Engineer: The target is a cold-shock protein from Rhodococcus: MRIADRRNFLHHREMTSRGVVRFWKREDGWGAIDCVQTPGGCWVHFSEVEIDGFRALDPGQEVDFEWQKPTGAVEGFAFVATQVRPVQAD

The starting nanobody, numbered sequentially, is: QVQLQESGGGLVQPGGSLRLSCAASGSISRISHTGWYRQDPGKGRELVALIFRRGHTGYAGSVKGRFTISRDNAKNTVYLEMSSLKPEDTAVYYCNANVVRDSSSAEQFWGQGTQVTVSS

Structure prediction before any mutation:
């Protein structure tokens, strides 16, 4: 039965997506990411931003992130980001 | 204040090609990324391709390998080159630009759309 789950590392399957921050509400601590894998946008809370110090993003910032599609929308977004990491400049 | 104008849509046979253009004017230096979306009647807009300010690109799985997004900074124009077109690609295609206002805000601008019809 676990054979039918060769990709079933639900616990460990990581699909890192590359996105760009659409906006960030500094006072509220959340924003949205635009990414082709999360059409309509992906909601991100500051608690998922992996930065030392104050956890915030800026509009236009590129990020690597994972995401989930919860049953209900969050602030009108169908996708929710996890493990959001700023991308180093080339 | 950004204005976007799409062009290049039309009727094409399956397997054909089209190039869509999105010309931007106004405060275009603050555009963080530009995308192409498409929409069937009565449905939401589907993101098809993105191009980031730094030149990275992303594609929806349904068009990857067939569509190419690119930018000509001298003409302030973003292109969507579509090849191997299928009837499923029939839609109104919209250009979208995300414009940074300040450290906390951005505004999205949309073009008027251009129809692409793939039919034999």
């Amino acid at each position: 039965m676990r054979i039918a789950d060769r990709r079933n590392f639900l616990h460990h399957r990581e699909m890192t997506s590359r996105g760009v921050v659409r906006f960030w509400k500094r006072e509220d601590g959340w924003g949205a990411i635009d990414c082709v894998q999360t059409p309509g946008g992906c909601w991100v809370h500051f608690s998922e931003v992996e930065i030392d110090g104050f956890r915030a993003l800026d509009p236009g910032q590129e990020v690597d992130f994972e995401w989930q599609k919860p049953t209900g929308a969050v602030e009108g977004f169908a996708f929710v980001a996890t493990q959001v990491r700023p991308v180093q400049a080339d | 204040q950004v204005q976007l104008q799409e062009s290049g849509g039309g009727l094409v046979q399956p397997g054909g090609s089209l190039r869509l253009s999105c010309a931007a004017s106004g405060s275009i230096s603050r555009i963080s990324h530009t995308g192409w979306y498409r929409q069937d009647p009565g449905k939401g807009r589907e993101l098809v391709a993105l191009i980031f300010r730094r030149g990275h690109t992303g594609y929806a799985g349904s068009v990857k390998g067939r569509f190419t997004i690119s930018r000509d900074n001298a003409k302030n124009t973003v292109y969507l080159e579509m090849s191997s077109l299928k009837p499923e690609d029939t839609a109104v295609y919209y250009c979208n630009a995300n414009v940074v206002r300040d450290s906390s805000s951005a505004e999205q601008f949309w073009g008027q759309g251009t129809q692409v019809t793939v039919s034999s």

Analyst: Every structure and outcome here is a computed prediction, with no binding measured.

Engineer: What does p.Phe52Leu + p.Ala106Ser do to the nanobody?

Analyst: It underperforms the parent sequence in silico. Phe52 in CDR2 lies against target Arg18, Gly19, Val20 and Glu62, while Ala106 in CDR3 only grazes the target. Leucine may cover that patch less well, but the variant has no reliable pose to check.

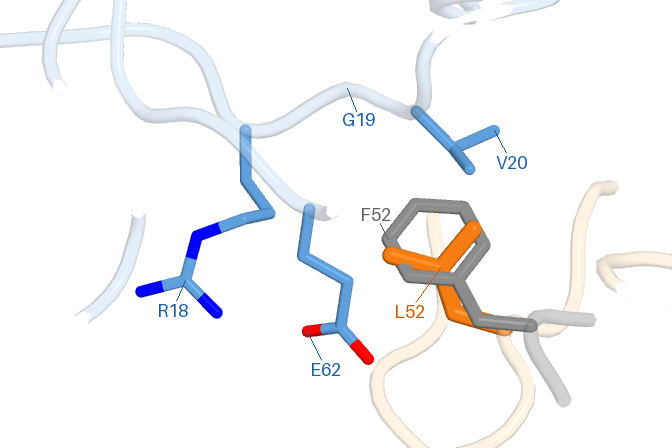
Binder p.Phe52Leu by target Arg18, Gly19, Val20 and Glu62, with the old side chain gray, the new orange and the target blue. Dashes in these pictures mark polar contacts in a single prediction; some don't hold up in repeat predictions, and the text doesn't count them.

Engineer: And p.Phe52Leu + p.Asn98Phe?

Analyst: This also underperforms, and its placement is uncertain. Asn98 in CDR3 hydrogen-bonds to the backbone of target Arg22, which a phenylalanine side chain cannot do.

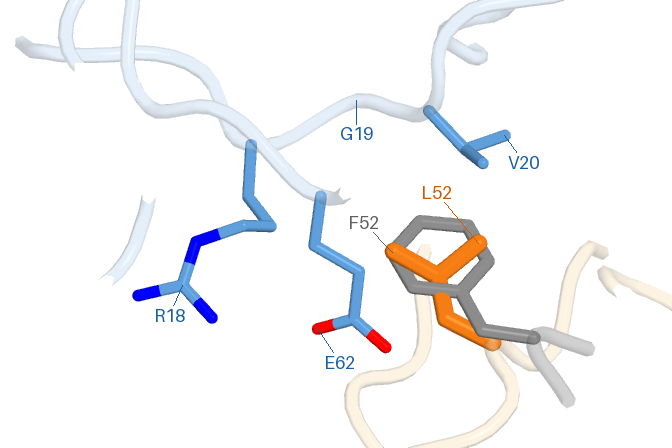
Binder p.Phe52Leu amid target Arg18, Gly19, Val20 and Glu62.

Engineer: What about p.Phe52Leu + p.Ser104Tyr?

Analyst: It underperforms, again without a dependable pose. Ser104 in CDR3 only skims target Trp24, Arg26 and Pro59. Leu52 is the recurring suspect, though it never appears alone.

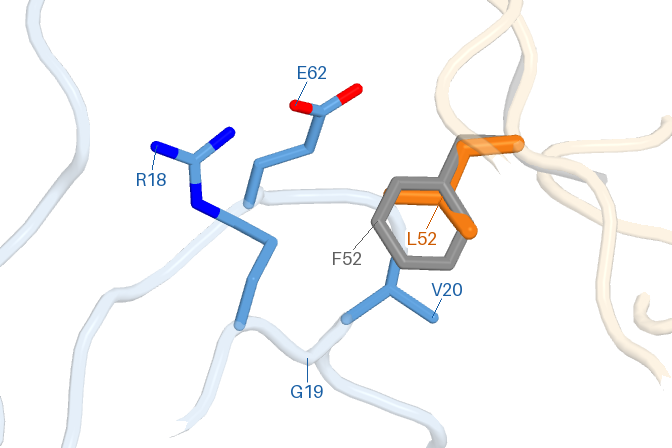
Binder p.Phe52Leu with target Arg18, Gly19, Val20 and Glu62.

Engineer: How does p.Asn98Asp + p.Gln108Ser fare?

Analyst: It underperforms by a wide margin. Both original CDR3 residues rest on target Arg22. Aspartate cannot donate a hydrogen bond as asparagine does, and serine has less reach, either of which might explain why no convincing complex emerges.

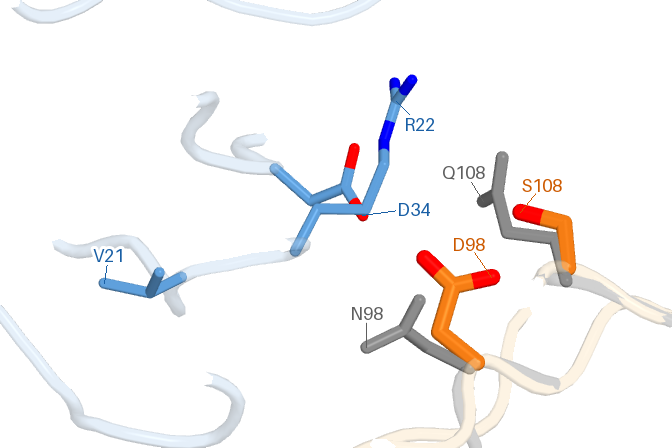
Binder p.Asn98Asp + p.Gln108Ser, overlaid on the parent's pose, by target Val21, Arg22 and Asp34.

Engineer: And p.His33Arg + p.Ala106Glu?

Analyst: The design badly underperforms, with no trustworthy pose. His33 in CDR1 touches target Val20 and hydrogen-bonds to Asp34. Arginine may be too long there, or glutamate may sit poorly near target Phe23 and Pro59.

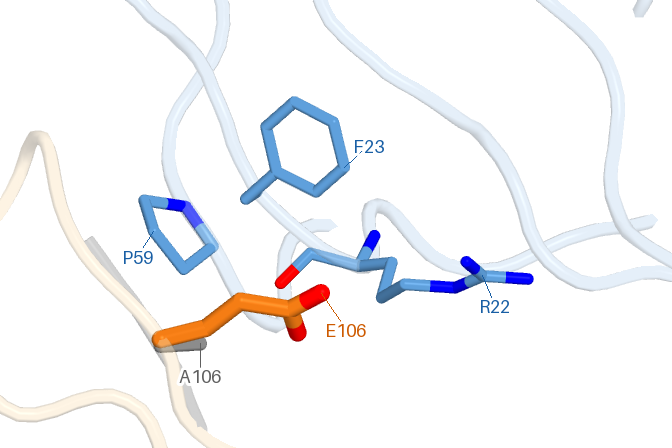
Binder p.Ala106Glu, overlaid on the parent's pose, by target Arg22, Phe23 and Pro59.

Engineer: What happens with p.Leu50Tyr + p.Gln108Glu?

Analyst: It underperforms heavily. Leu50 in CDR2 nestles against target Asp34, Cys35 and Val36, where a ring might crowd. Glu108 could in principle attract target Arg22, but no reliable pose supports that.

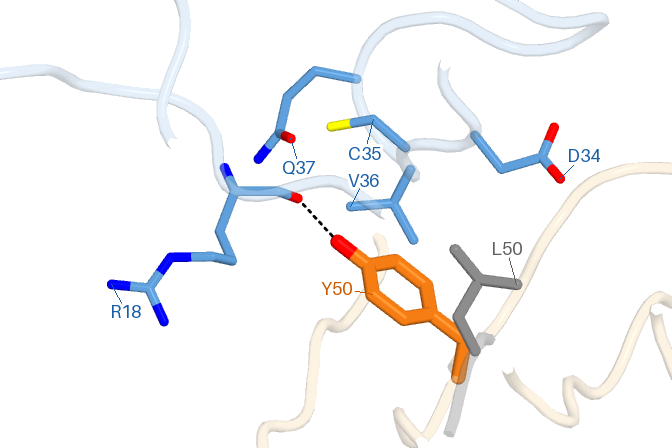
Binder p.Leu50Tyr near target Arg18, Asp34, Cys35, Val36 and Gln37.

Engineer: And p.Ser103Arg + p.Ser104Asp?

Analyst: It performs about level with the parent sequence. Both CDR3 serines make only glancing contact. Arg103 now leans on target Arg26, perhaps offsetting that packing with like-charge repulsion, while Asp104 merely brushes target Phe23 through Arg26.

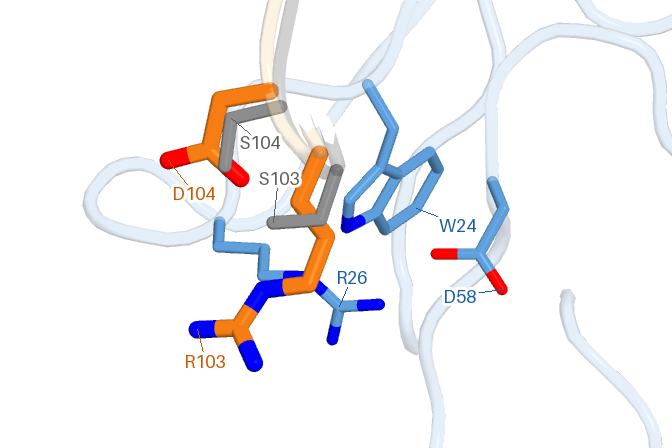
Binder p.Ser103Arg + p.Ser104Asp by target Trp24, Arg26 and Asp58.

Engineer: How about p.Leu50Phe + p.Arg54Thr?

Analyst: This underperforms severely and cannot be placed with confidence. A ring at position 50 may again crowd target Asp34 through Val36, but the design also removes CDR2's Arg54 from the vicinity of acidic target Glu62 and Asp90.

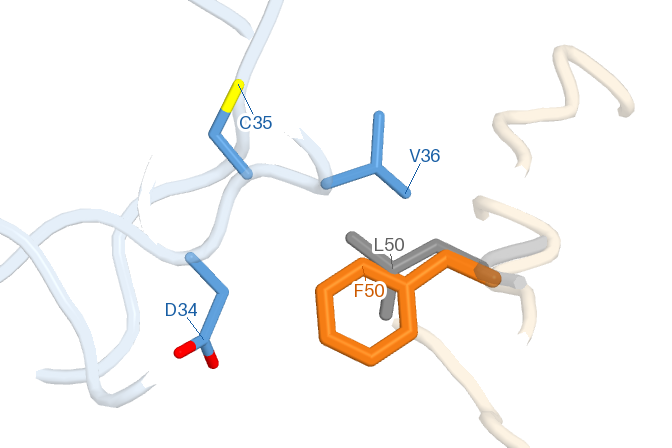
Binder p.Leu50Phe beside target Asp34, Cys35 and Val36.

Engineer: What of p.Ser104Val + p.Ser105Arg?

Analyst: It greatly underperforms, with no settled pose. These CDR3 serines hardly reach the target, so their contacts don't explain the drop.

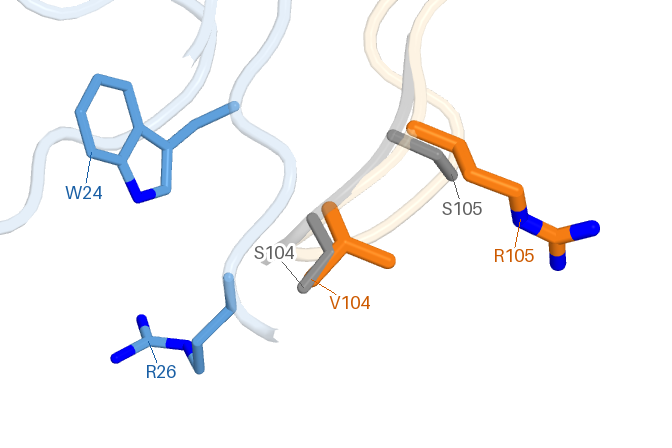
Binder p.Ser104Val + p.Ser105Arg near target Trp24 and Arg26.

Engineer: And p.Ser105Trp + p.Gln108Asp?

Analyst: The pair underperforms by a long way, and the pose is unresolved. Tryptophan adds bulk where serine grazes target Pro59, and aspartate shortens the side chain resting on target Arg22. Either could be responsible.

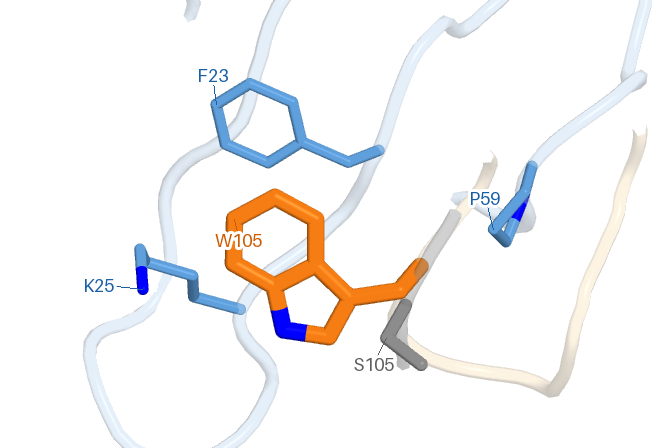
Binder p.Ser105Trp by target Phe23, Lys25 and Pro59.

Engineer: What does p.Arg30Ser + p.His56Phe do?

Analyst: It strongly outperforms in silico and becomes the parent sequence. Position 30 in CDR1 makes no lasting contact before or after. In CDR2, His56's hydrogen bonds to target Arg18 and Glu62 give way to Phe56 lying against Arg18, plausibly because a flat ring suits arginine's broad side chain. Binder Arg54 also settles against target Glu62, and binder Ser104 gains a backbone-to-backbone hydrogen bond with target Trp24. Neither replacement can take sole credit.

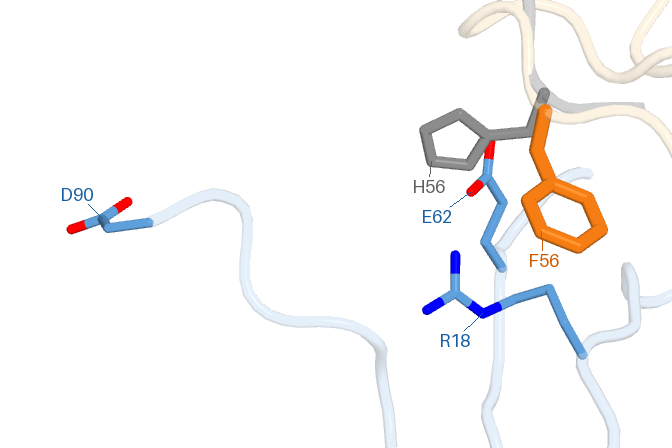
Binder p.His56Phe with target Arg18, Glu62 and Asp90.

Engineer: From there, p.Tyr59Ser + p.Asn98Arg?

Analyst: It sharply underperforms the new parent sequence, with no credible pose. Arginine replaces the asparagine bonded to target Arg22's backbone. Tyr59 in CDR2 only grazes target Val36, though it might support the nanobody's own structure.

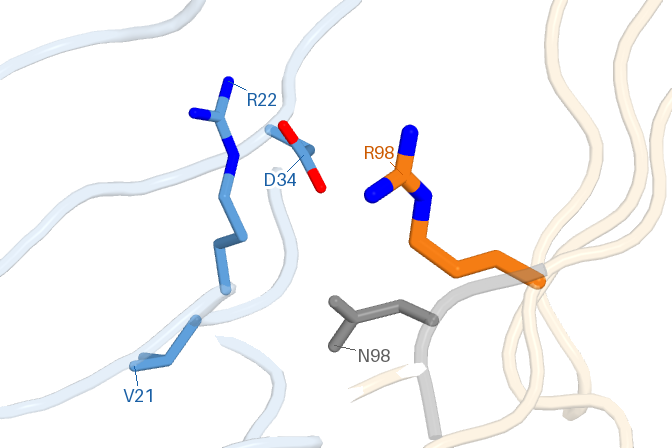
Binder p.Asn98Arg near target Val21, Arg22 and Asp34.

Engineer: And p.Asn98Arg + p.Val100Leu?

Analyst: This too underperforms heavily and lacks a reliable pose. Besides the change at 98, it enlarges CDR3's Val100, which sits against target Pro59 and may have little room to spare.

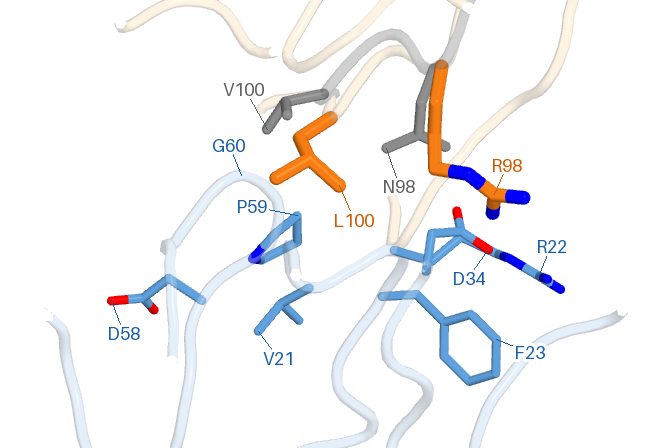
Binder p.Asn98Arg + p.Val100Leu, overlaid on the parent's pose, by target Val21, Arg22, Phe23, Asp34, Asp58, Pro59 and Gly60.

Engineer: What about p.Gly58Pro + p.Asn98Arg?

Analyst: It underperforms by far, its placement uncertain. Gly58 in CDR2 skims target Val36, and proline could distort the backbone there. Arg98's own effect remains entangled with its partners'.

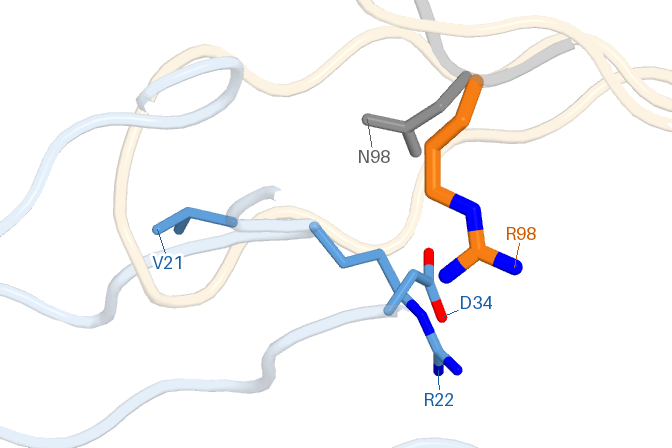
Binder p.Asn98Arg, overlaid on the parent's pose, by target Val21, Arg22 and Asp34.

Engineer: And p.Arg54Tyr + p.Tyr59Phe?

Analyst: The design underperforms steeply, with no dependable pose. In the parent sequence, Arg54 forms a salt bridge with target Glu62, which tyrosine cannot keep. That seems a likelier cause than the hydroxyl lost at 59.

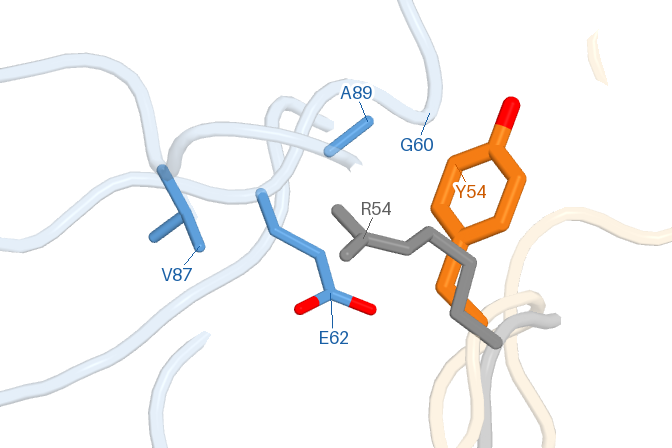
Binder p.Arg54Tyr near target Gly60, Glu62, Val87 and Ala89.

Engineer: How does p.Phe52Ser + p.Asn98Arg fare?

Analyst: It outperforms by a wide margin and becomes the parent sequence. Ser52 trades phenylalanine's broad packing for a hydrogen bond and close contact with target Glu62. Arg98 loses asparagine's backbone bond but forms a salt bridge with target Asp34, still resting on target Arg22 despite their like charges.

The wider interface shifts too. Binder Phe56 reaches target Glu62, and binder Ser103 bonds backbone to backbone with target Trp24 and meets Pro59. Binder Leu50 stops packing against target Asp34 and Val36, as does binder Arg54 against Glu62. Perhaps the small serine lets the nanobody reseat so that Arg98 fits, which would account for arginine faring poorly alongside Phe52.

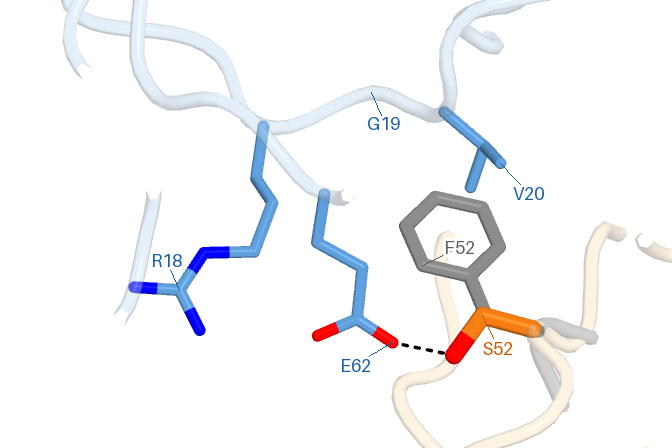
Binder p.Phe52Ser by target Arg18, Gly19, Val20 and Glu62.

Engineer: And p.Ile28Thr + p.Val100Ala?

Analyst: It roughly matches the parent sequence, which stays. Position 28 in CDR1 has no persistent target contact either way, and Ala100 still meets target Pro59, suggesting a small side chain suffices.

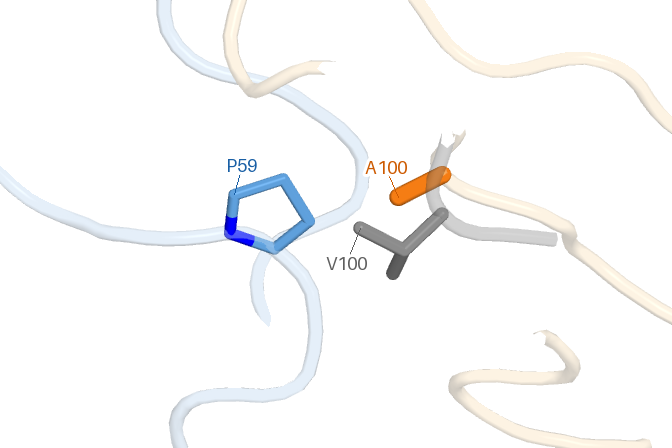
Binder p.Val100Ala beside target Pro59.

Engineer: Which design is best overall?

Analyst: The one carrying p.Arg30Ser + p.Phe52Ser + p.His56Phe + p.Asn98Arg, which far outperforms the start in silico and has a confidently predicted interface: QVQLQESGGGLVQPGGSLRLSCAASGSISSISHTGWYRQDPGKGRELVALISRRGFTGYAGSVKGRFTISRDNAKNTVYLEMSSLKPEDTAVYYCNARVVRDSSSAEQFWGQGTQVTVSS

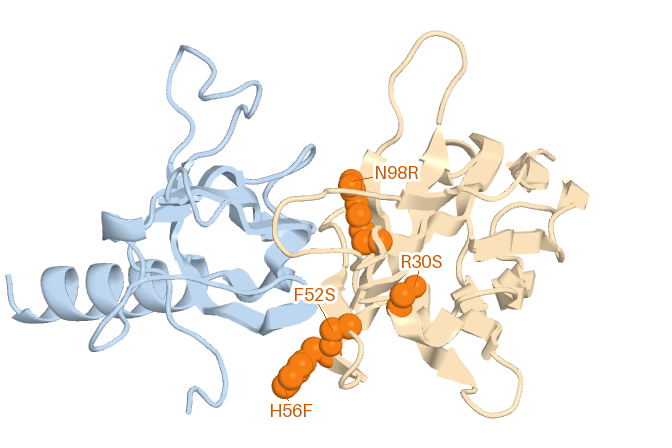
The final complex, with the target pale blue, the binder pale orange and side chains that differ from the start as orange spheres.

Engineer: What does this target want from a binder?

Analyst: The predictions favor an aromatic ring at binder position 56 against target Arg18 and Glu62, and a small hydrogen-bonding residue at 52 facing Glu62, together with arginine at 98 reaching target Asp34. Binder His33 also bonds to Asp34, while framework Leu47 covers target Val36. In CDR3, they favor valine or alanine at 100 against target Pro59, serines at 103 and 104 whose backbones pair with target Trp24, and Ala106 against target Arg22 and Phe23.

They argue against leucine at 52, rings at 50, bulk at 105, Arg98 with Phe52 retained, and replacing His33, Arg54 or Gln108. Each warning comes from paired replacements, so it may depend on the surrounding sequence.